Student: Which surface of the target does this antibody Fv cover?

Tutor: A charged helix near the N-terminus and its neighbouring loops, on NGG1p interacting factor NIF3 from Candidatus Gottesmanbacteria. Every structure and binding effect we discuss is computed, not measured.

Student: Here is the target: MYKFFVFCPRDEKIVEQIIHTASQAGAGTVGKYTHCAFITEGHGTWYPLPGAEPTIGKVRELSKEEEVRIEMECPKEKMQKVFEAVRKVHPYDKISIDAFSIERFE

And the starting design: VH: EVQLVQSGAEVKKPGESLRISCKGSGYDFTSFYMEWVRQMPGKGLEWMGDIMTRNSYPNYSPSFQGHVTISADKSISTAYLQWSSLKASDTAMYYCARDDYEEGGAFDYWGQGTLVTVSS VL: DIVMTQTPLSLPVTPGEPASISCKSSQSLFSFIFNDNLLTWYLQKPGQSPQLLIYWASERFSGVPDRFSGSGSGTDFTLKISRVEAEDVGVYYCQNTRGIIYTFGQGTKLEIK

Modelled complex:
Amino acid sequence: MYKFFVFCPRDEKIVEQIIHTASQAGAGTVGKYTHCAFITEGHGTWYPLPGAEPTIGKVRELSKEEEVRIEMECPKEKMQKVFEAVRKVHPYDKISIDAFSIERFE
Amino acid sequence: EVQLVQSGAEVKKPGESLRISCKGSGYDFTSFYMEWVRQMPGKGLEWMGDIMTRNSYPNYSPSFQGHVTISADKSISTAYLQWSSLKASDTAMYYCARDDYEEGGAFDYWGQGTLVTVSS
Amino acid sequence: DIVMTQTPLSLPVTPGEPASISCKSSQSLFSFIFNDNLLTWYLQKPGQSPQLLIYWASERFSGVPDRFSGSGSGTDFTLKISRVEAEDVGVYYCQNTRGIIYTFGQGTKLEIK
Repeated sequence: MYKFFVFCPRDEKIVEQIIHTASQAGAGTVGKYTHCAFITEGHGTWYPLPGAEPTIGKVRELSKEEEVRIEMECPKEKMQKVFEAVRKVHPYDKISIDAFSIERFE
Repeated sequence: EVQLVQSGAEVKKPGESLRISCKGSGYDFTSFYMEWVRQMPGKGLEWMGDIMTRNSYPNYSPSFQGHVTISADKSISTAYLQWSSLKASDTAMYYCARDDYEEGGAFDYWGQGTLVTVSS
Repeated sequence: DIVMTQTPLSLPVTPGEPASISCKSSQSLFSFIFNDNLLTWYLQKPGQSPQLLIYWASERFSGVPDRFSGSGSGTDFTLKISRVEAEDVGVYYCQNTRGIIYTFGQGTKLEIK
């Protein structure tokens, strides 16, 4: 099992779309429940360097935006399919997803 | 100033294809969804779908899935609604509207509408 | 899909009197992301495009007169006009904007009698 996080803008449609498409690709199933996710609100910061093409913000200016962190889990063999599904609906032109290997206790 | 300008009225026959447009100006086109709304003659508003203009990812109402295509060309700040094969029941007024996600789905600016008439 | 039901569908009013329109949803419109209800009200005056009145169930859009107010939560919402004026004639729509699929109510036609 992997645990992974997706960061996105604080937008109801974006959050629901990411959870839905990740779930259809195999994430978020815990027992008999689907679309399982934990949602944390916060702020992201970044400083685009020369040559960057920022989705939000300006080159050489510190950016701070309200964001949501979506936490889900999935089987390891599904992770690549989940990433491709999330990438298609994500508003940012370039994303990455970090995943942690976990042990499930039941 | 924010403006949404739609393409002109269309008169078509059943089976023909059609693409109508909505051009946004006076704002950052890629920071908003573009929404499409149908209003049949004498009827209420129907949400057809939208598009996330930054990545061109569309969402459709189940009633319109597979019947219409929503697209955008962000290089010219324009969204499109198109049919591959029109039906007489597609006769309606079609509106585009801008949707600011920070307002939780509030359509704050609307186009003037495009009247589409489909008749034999 | 969340079904939106407006009542009444036709609302004749005397100028200067209050008016009230009910909108009920088949599911809660509360958003944990916004910590508010994602219910929007529009007015379509005769021959015009719709215009935004209220968002988040109760927030007046810029330039909307304060005689318009929205209230409610969960599944039950109300638009009130404290004193109806001739320019308020048109069709009022509520809209669910929670989630991916949006839905409009049937519309309420407000007329001067």

Numbering is sequential along each chain. Hypothetically, would VH Y57E make binding worse or better?

Tutor: Far worse, by prediction. In CDR-H2, Y57 rests against target V89, while the glutamate variant has no reliable pose. A charge probably suits that nonpolar contact poorly.

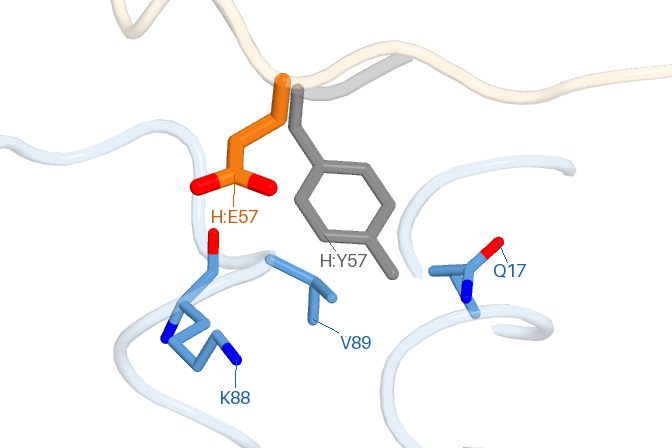
VH Y57E overlaid on the parent pose, with the old side chain gray, the new orange, and target Q17, K88 and V89 blue. Here and below, any dashes link polar atoms that lie close in one sampled model; the discussion ignores those that don't recur across predictions.

Student: What would you expect VH Y33I with VH Y57N to do to binding?

Tutor: Probably weaken it greatly. Y33, in CDR-H1, hydrogen-bonds to target D11 and lies against K13. Both rings go at once and no dependable pose emerges, so neither edit takes sole blame.

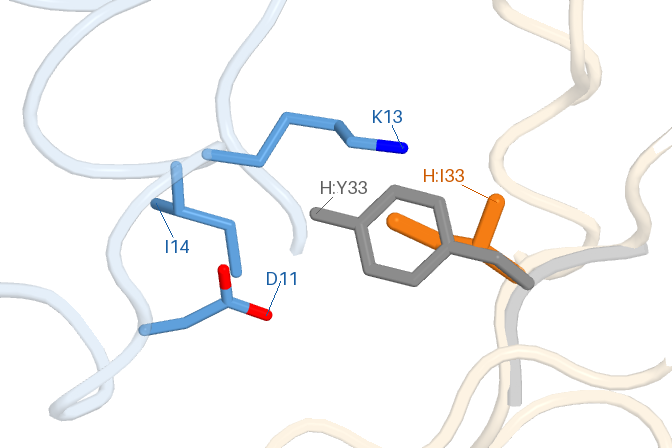
VH Y33I overlaid on the parent pose, near target D11, K13 and I14.

Student: Would VH Y33E bind better or worse than the parent sequence?

Tutor: Much worse, the prediction says. The ring touching target D11 and K13 is gone, and glutamate's placement is uncertain.

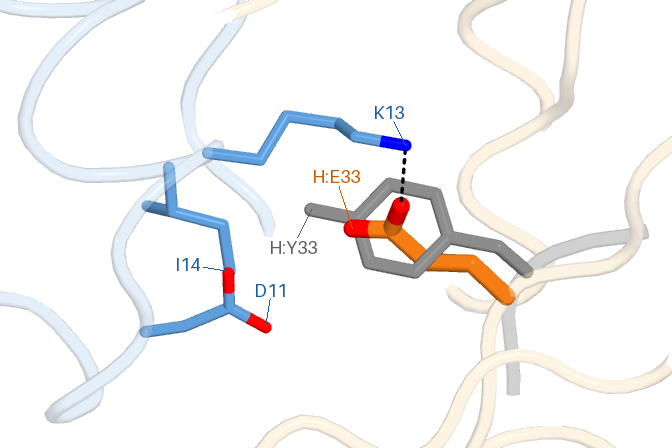
VH Y33E near target D11, K13 and I14.

Student: Say we engineer in VH Y33K. Gain, loss or no real change?

Tutor: A large predicted loss. Lysine could in principle pair with target D11, but no convincing complex forms. With either charge failing, this parent seems to rely on the ring.

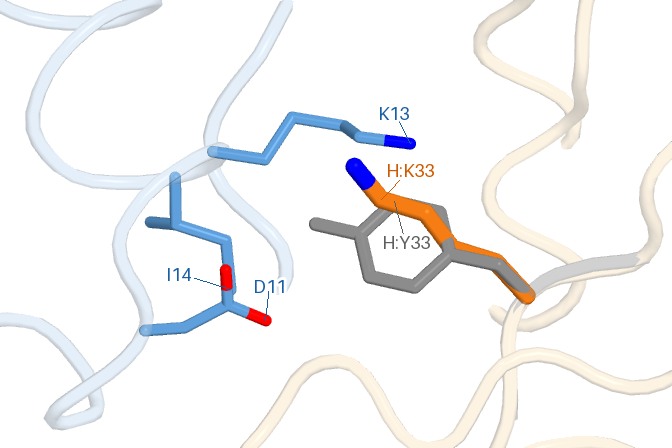
VH Y33K overlaid on the parent pose, near target D11, K13 and I14.

Student: Is binding impaired by VH N55F with VL F32S?

Tutor: Yes, severely in the model, leaving the pose unresolved. VH N55 hydrogen-bonds to the backbone of target V89 and H90, which phenylalanine's side chain cannot do. VL F32 only grazes target E41, though its role isn't isolated.

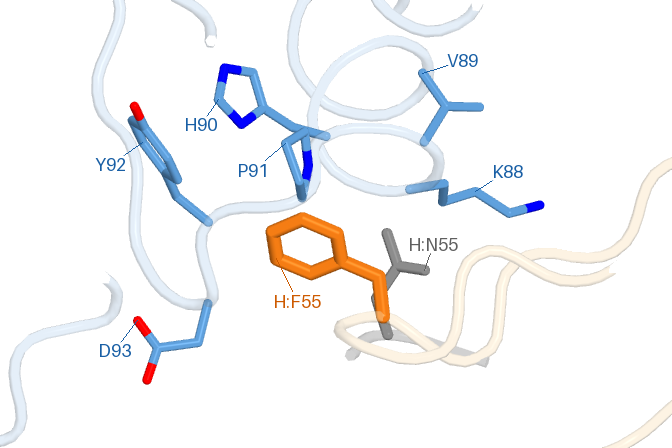
VH N55F overlaid on the parent pose, near target V89, H90 and P91.

Student: What do VL I33Y and VL Y102D do to the interaction?

Tutor: They are predicted to loosen it greatly. I33, in CDR-L1, touches target R10, V15 and I39; Y102, in CDR-L3, hydrogen-bonds to target K13. Without a trustworthy pose, the cause stays open.

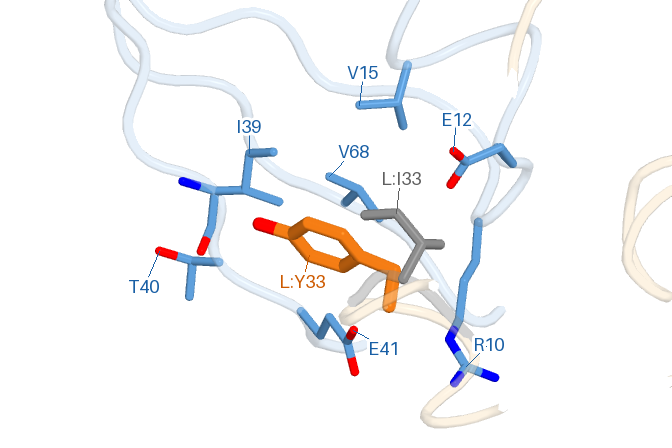
VL I33Y overlaid on the parent pose, near target R10, V15 and I39.

Student: Would VH Y33D with VL I100N make binding worse or better?

Tutor: Far worse, as computed, with no settled pose. Small polar residues replace the ring against target K13 and the CDR-L3 isoleucine against target E16 and Q17, plausibly costing packing.

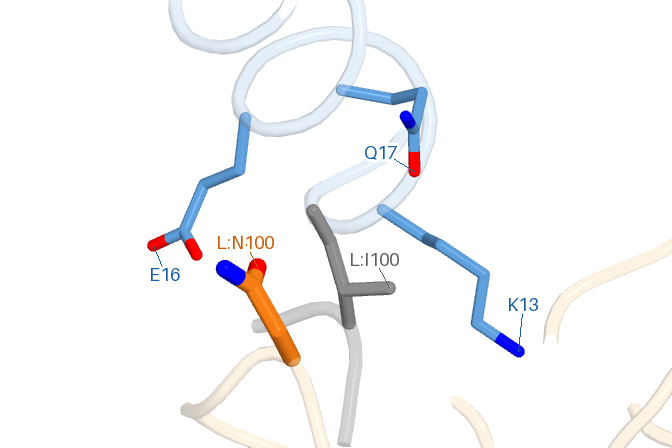
VL I100N overlaid on the parent pose, near target K13, E16 and Q17.

Student: What should VL F34Y with VL N35R do to binding strength?

Tutor: Probably strengthen it. In CDR-L1, Y34 keeps the ring on target E12, adds a hydrogen bond to its backbone and reaches D11. N35 has no steady partner, whereas R35 forms a salt bridge with target E41. Either could help; both enter the parent sequence.

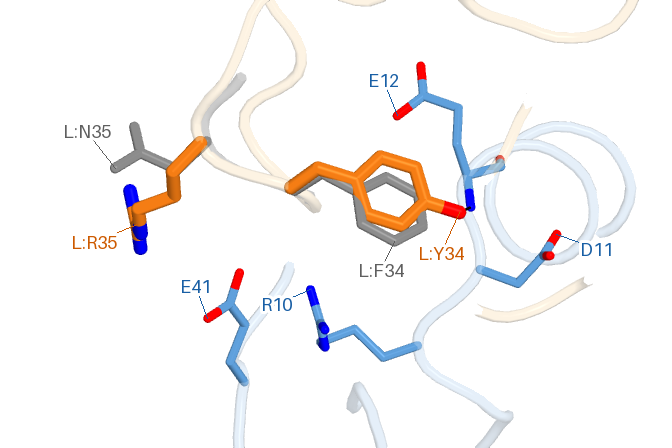
VL F34Y and N35R near target R10, D11, E12 and E41.

Student: Would VH Y33D with VL S31I bind better or worse than that new parent?

Tutor: Much worse, by prediction, with no credible pose. The edits remove hydroxyls that hydrogen-bond to target D11 and E12, respectively, as well as the ring.

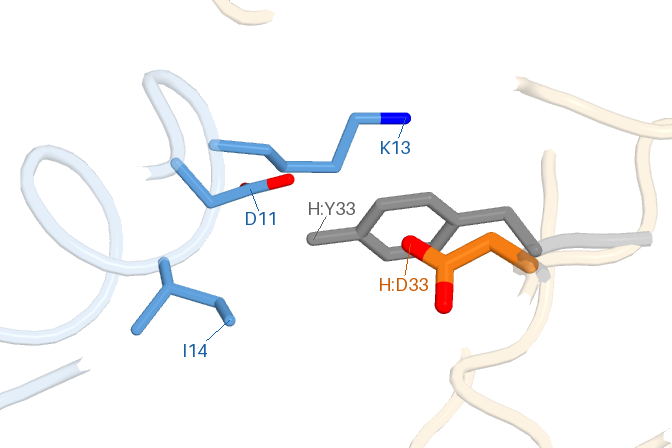
VH Y33D overlaid on the parent pose, near target D11, K13 and I14.

Student: Say we introduce VH R54Y and VL I33E. Gain, loss or neither?

Tutor: A large modelled loss. R54, in CDR-H2, leans on target T55, and I33 on target R10 and V15. Glutamate may dislike that partly nonpolar spot, but the pose is too uncertain to tell.

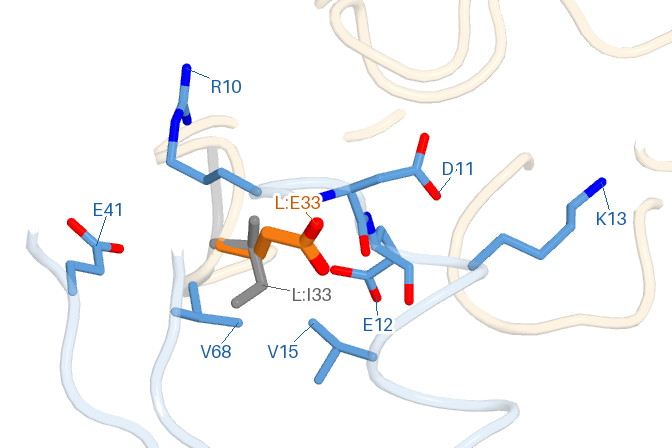
VL I33E overlaid on the parent pose, near target R10, E12 and V15.

Student: Is binding impaired by VH G105H?

Tutor: Not at all; predicted binding improves. This CDR-H3 glycine has no steady contact, while histidine hydrogen-bonds to target D11 and presses against K13. Filling that space apparently outweighs losing the salt bridge from VH E35 to target K13. H105 joins the parent sequence.

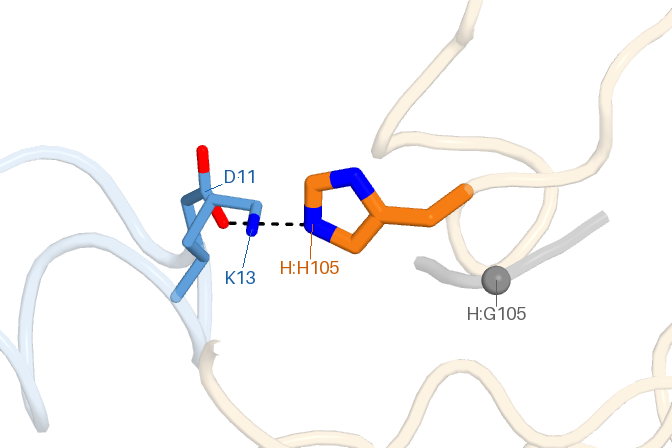
VH G105H near target D11 and K13.

Student: Say what VH Y57M does to the interaction.

Tutor: It loosens it in the model. Tyrosine now spans target Q17, K88 and V89; methionine reaches only V89, and VH N59 loses its hydrogen bond to target Q17. Hydrophobicity alone seems no substitute for the broad ring.

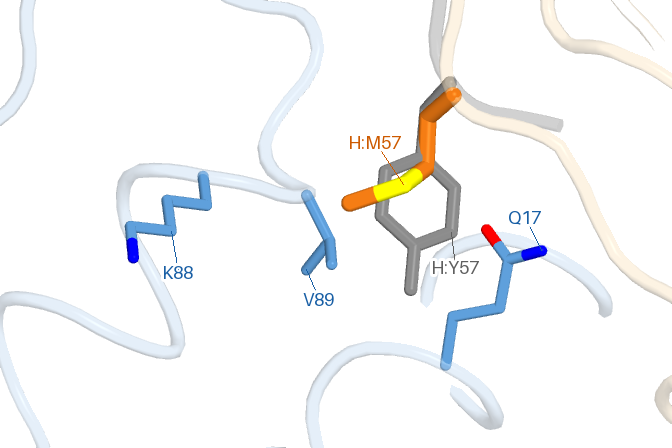
VH Y57M near target Q17, K88 and V89.

Student: Would VH Y33E with VH Y101S bind better or worse than the parent sequence?

Tutor: Neither; the prediction is about the same, so the parent stays. E33 trades the hydrogen bond to target D11 for a salt bridge with K13, while S101 in CDR-H3 retains little of tyrosine's contact with D11. Unlike the earlier Y33E trial, this one includes S101 and the three retained edits, so context appears to matter.

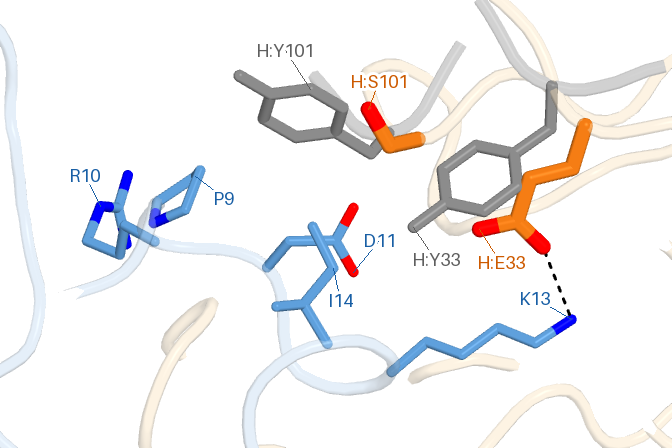
VH Y33E and Y101S near target D11, K13 and I14.

Student: Suppose we make VL I33Y alone. Gain, loss or no real change?

Tutor: A large predicted loss. Tyrosine keeps isoleucine's contacts and adds packing against target R10 and V68, but VH Y33 loses target D11 and VH M52 loses target I14. The bulkier ring may shift the Fv.

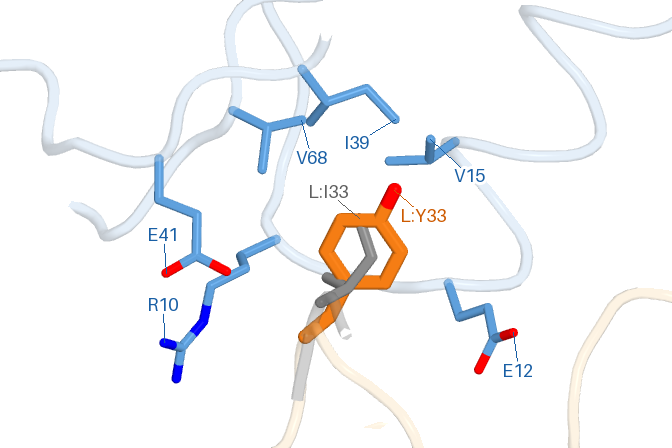
VL I33Y near target R10, V15, I39 and V68.

Student: Does VH H105Y impair binding?

Tutor: Yes, by prediction. Tyrosine still bonds to target D11 and touches K13, which gains salt bridges from VH E35 and D99. Yet VH Y33 loses its hold on D11, perhaps through crowding.

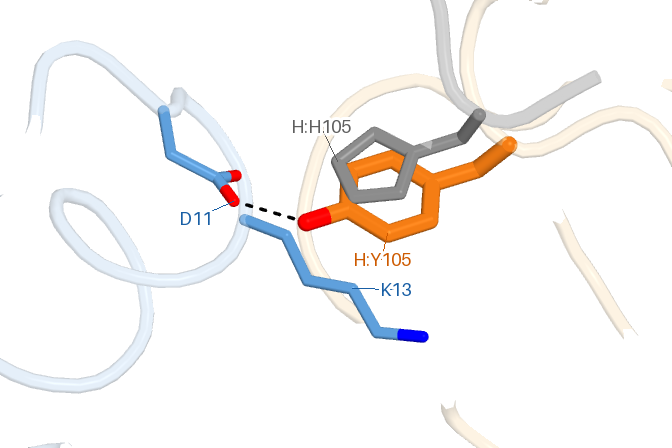
VH H105Y near target D11 and K13.

Student: What do VL I33F and VL R98Y do to the interaction?

Tutor: They loosen the modelled interaction. F33 touches more of the target, but Y98 in CDR-L3 replaces a salt bridge to target E12 with simple packing, and VH Y33 again loses target D11. Either edit could be responsible.

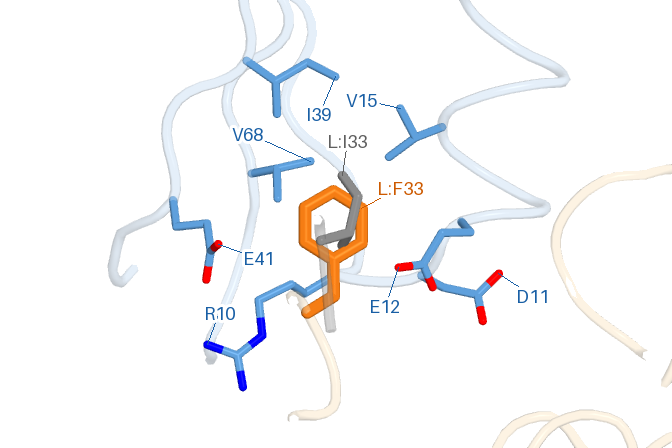
VL I33F near target R10, E12, V15 and V68.

Student: Hypothetically, would VH D50T with VL L38R make binding worse or better?

Tutor: Far worse, as computed. In CDR-H2, T50 touches target K13 but cannot keep aspartate's salt bridge. L38 just brushes target E12, and R38 finds no steady partner. The lost charge pair is a plausible cause, though not isolated.

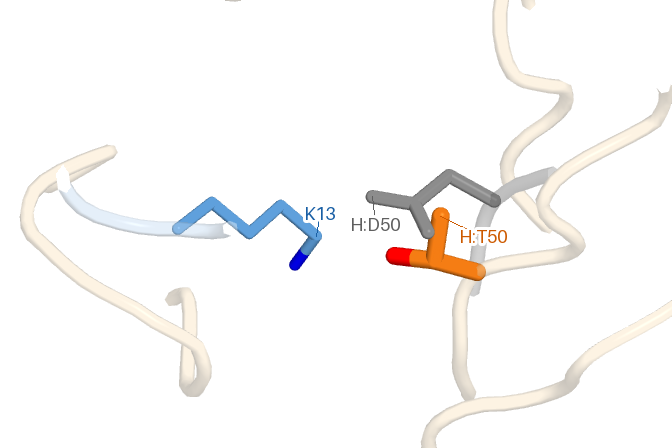
VH D50T near target K13.

Student: What would you expect VH Y33F with VL I33L to do to binding?

Tutor: Probably strengthen it. VH F33 gives up the hydrogen bond to target D11 and nestles against K13 and I14. VL L33 keeps its backbone bond to target R10, shifting its packing from V15 and I39 toward R10 and E41. VH E35 and D99 also gain salt bridges to target K13. Both edits are kept, and their contributions can't be separated.

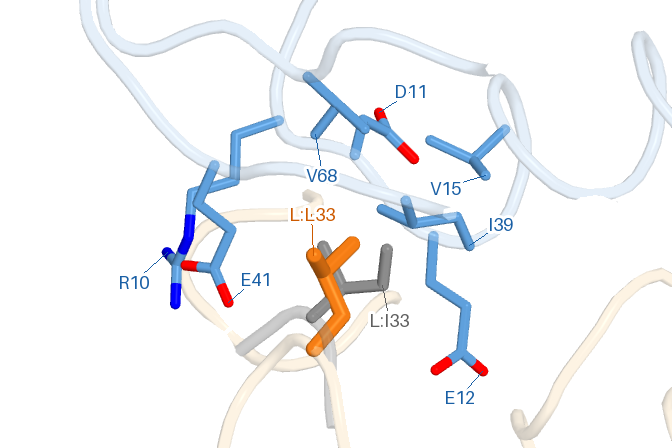
VL I33L near target R10, E12 and E41.

Student: Which design comes out best overall?

Tutor: The one carrying VH Y33F and G105H with VL I33L, F34Y and N35R, predicted to bind far better than the start: VH: EVQLVQSGAEVKKPGESLRISCKGSGYDFTSFFMEWVRQMPGKGLEWMGDIMTRNSYPNYSPSFQGHVTISADKSISTAYLQWSSLKASDTAMYYCARDDYEEGHAFDYWGQGTLVTVSS VL: DIVMTQTPLSLPVTPGEPASISCKSSQSLFSFLYRDNLLTWYLQKPGQSPQLLIYWASERFSGVPDRFSGSGSGTDFTLKISRVEAEDVGVYYCQNTRGIIYTFGQGTKLEIK

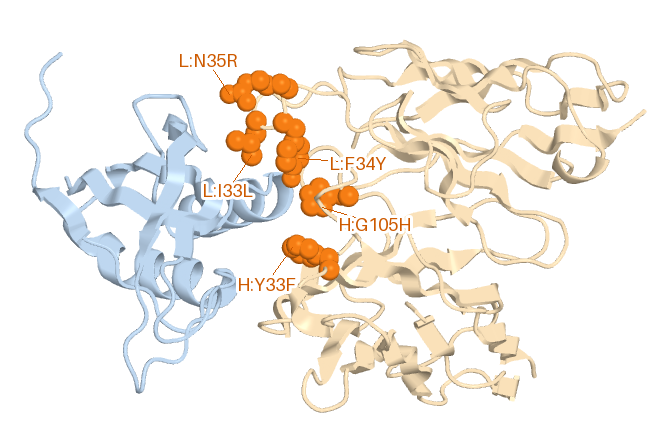
The final complex, with the target pale blue, the binder pale orange and the changed side chains as orange spheres.

Student: So what does this target want from a binder?

Tutor: The predictions favor surrounding target K13 with acids, at VH E35, D50 and D99, and rings, at VH F33, VH H105 and VL Y102. They favor hydrogen-bond donors facing target D11 and E12, supplied by VH H105, VL S31 and VL Y34, and a positive VL R35 facing target E41. Near target V89, they favor keeping the broad VH Y57 and probably the backbone-bonding VH N55.

They favor an aliphatic residue over a ring at VL 33, and histidine over glycine or tyrosine at VH 105. VH 33 can spare its hydroxyl, but variants without its ring usually fare badly. Avoid trading away salt bridges or adding bulk merely to touch more surface, since local gains can come with lost contacts elsewhere.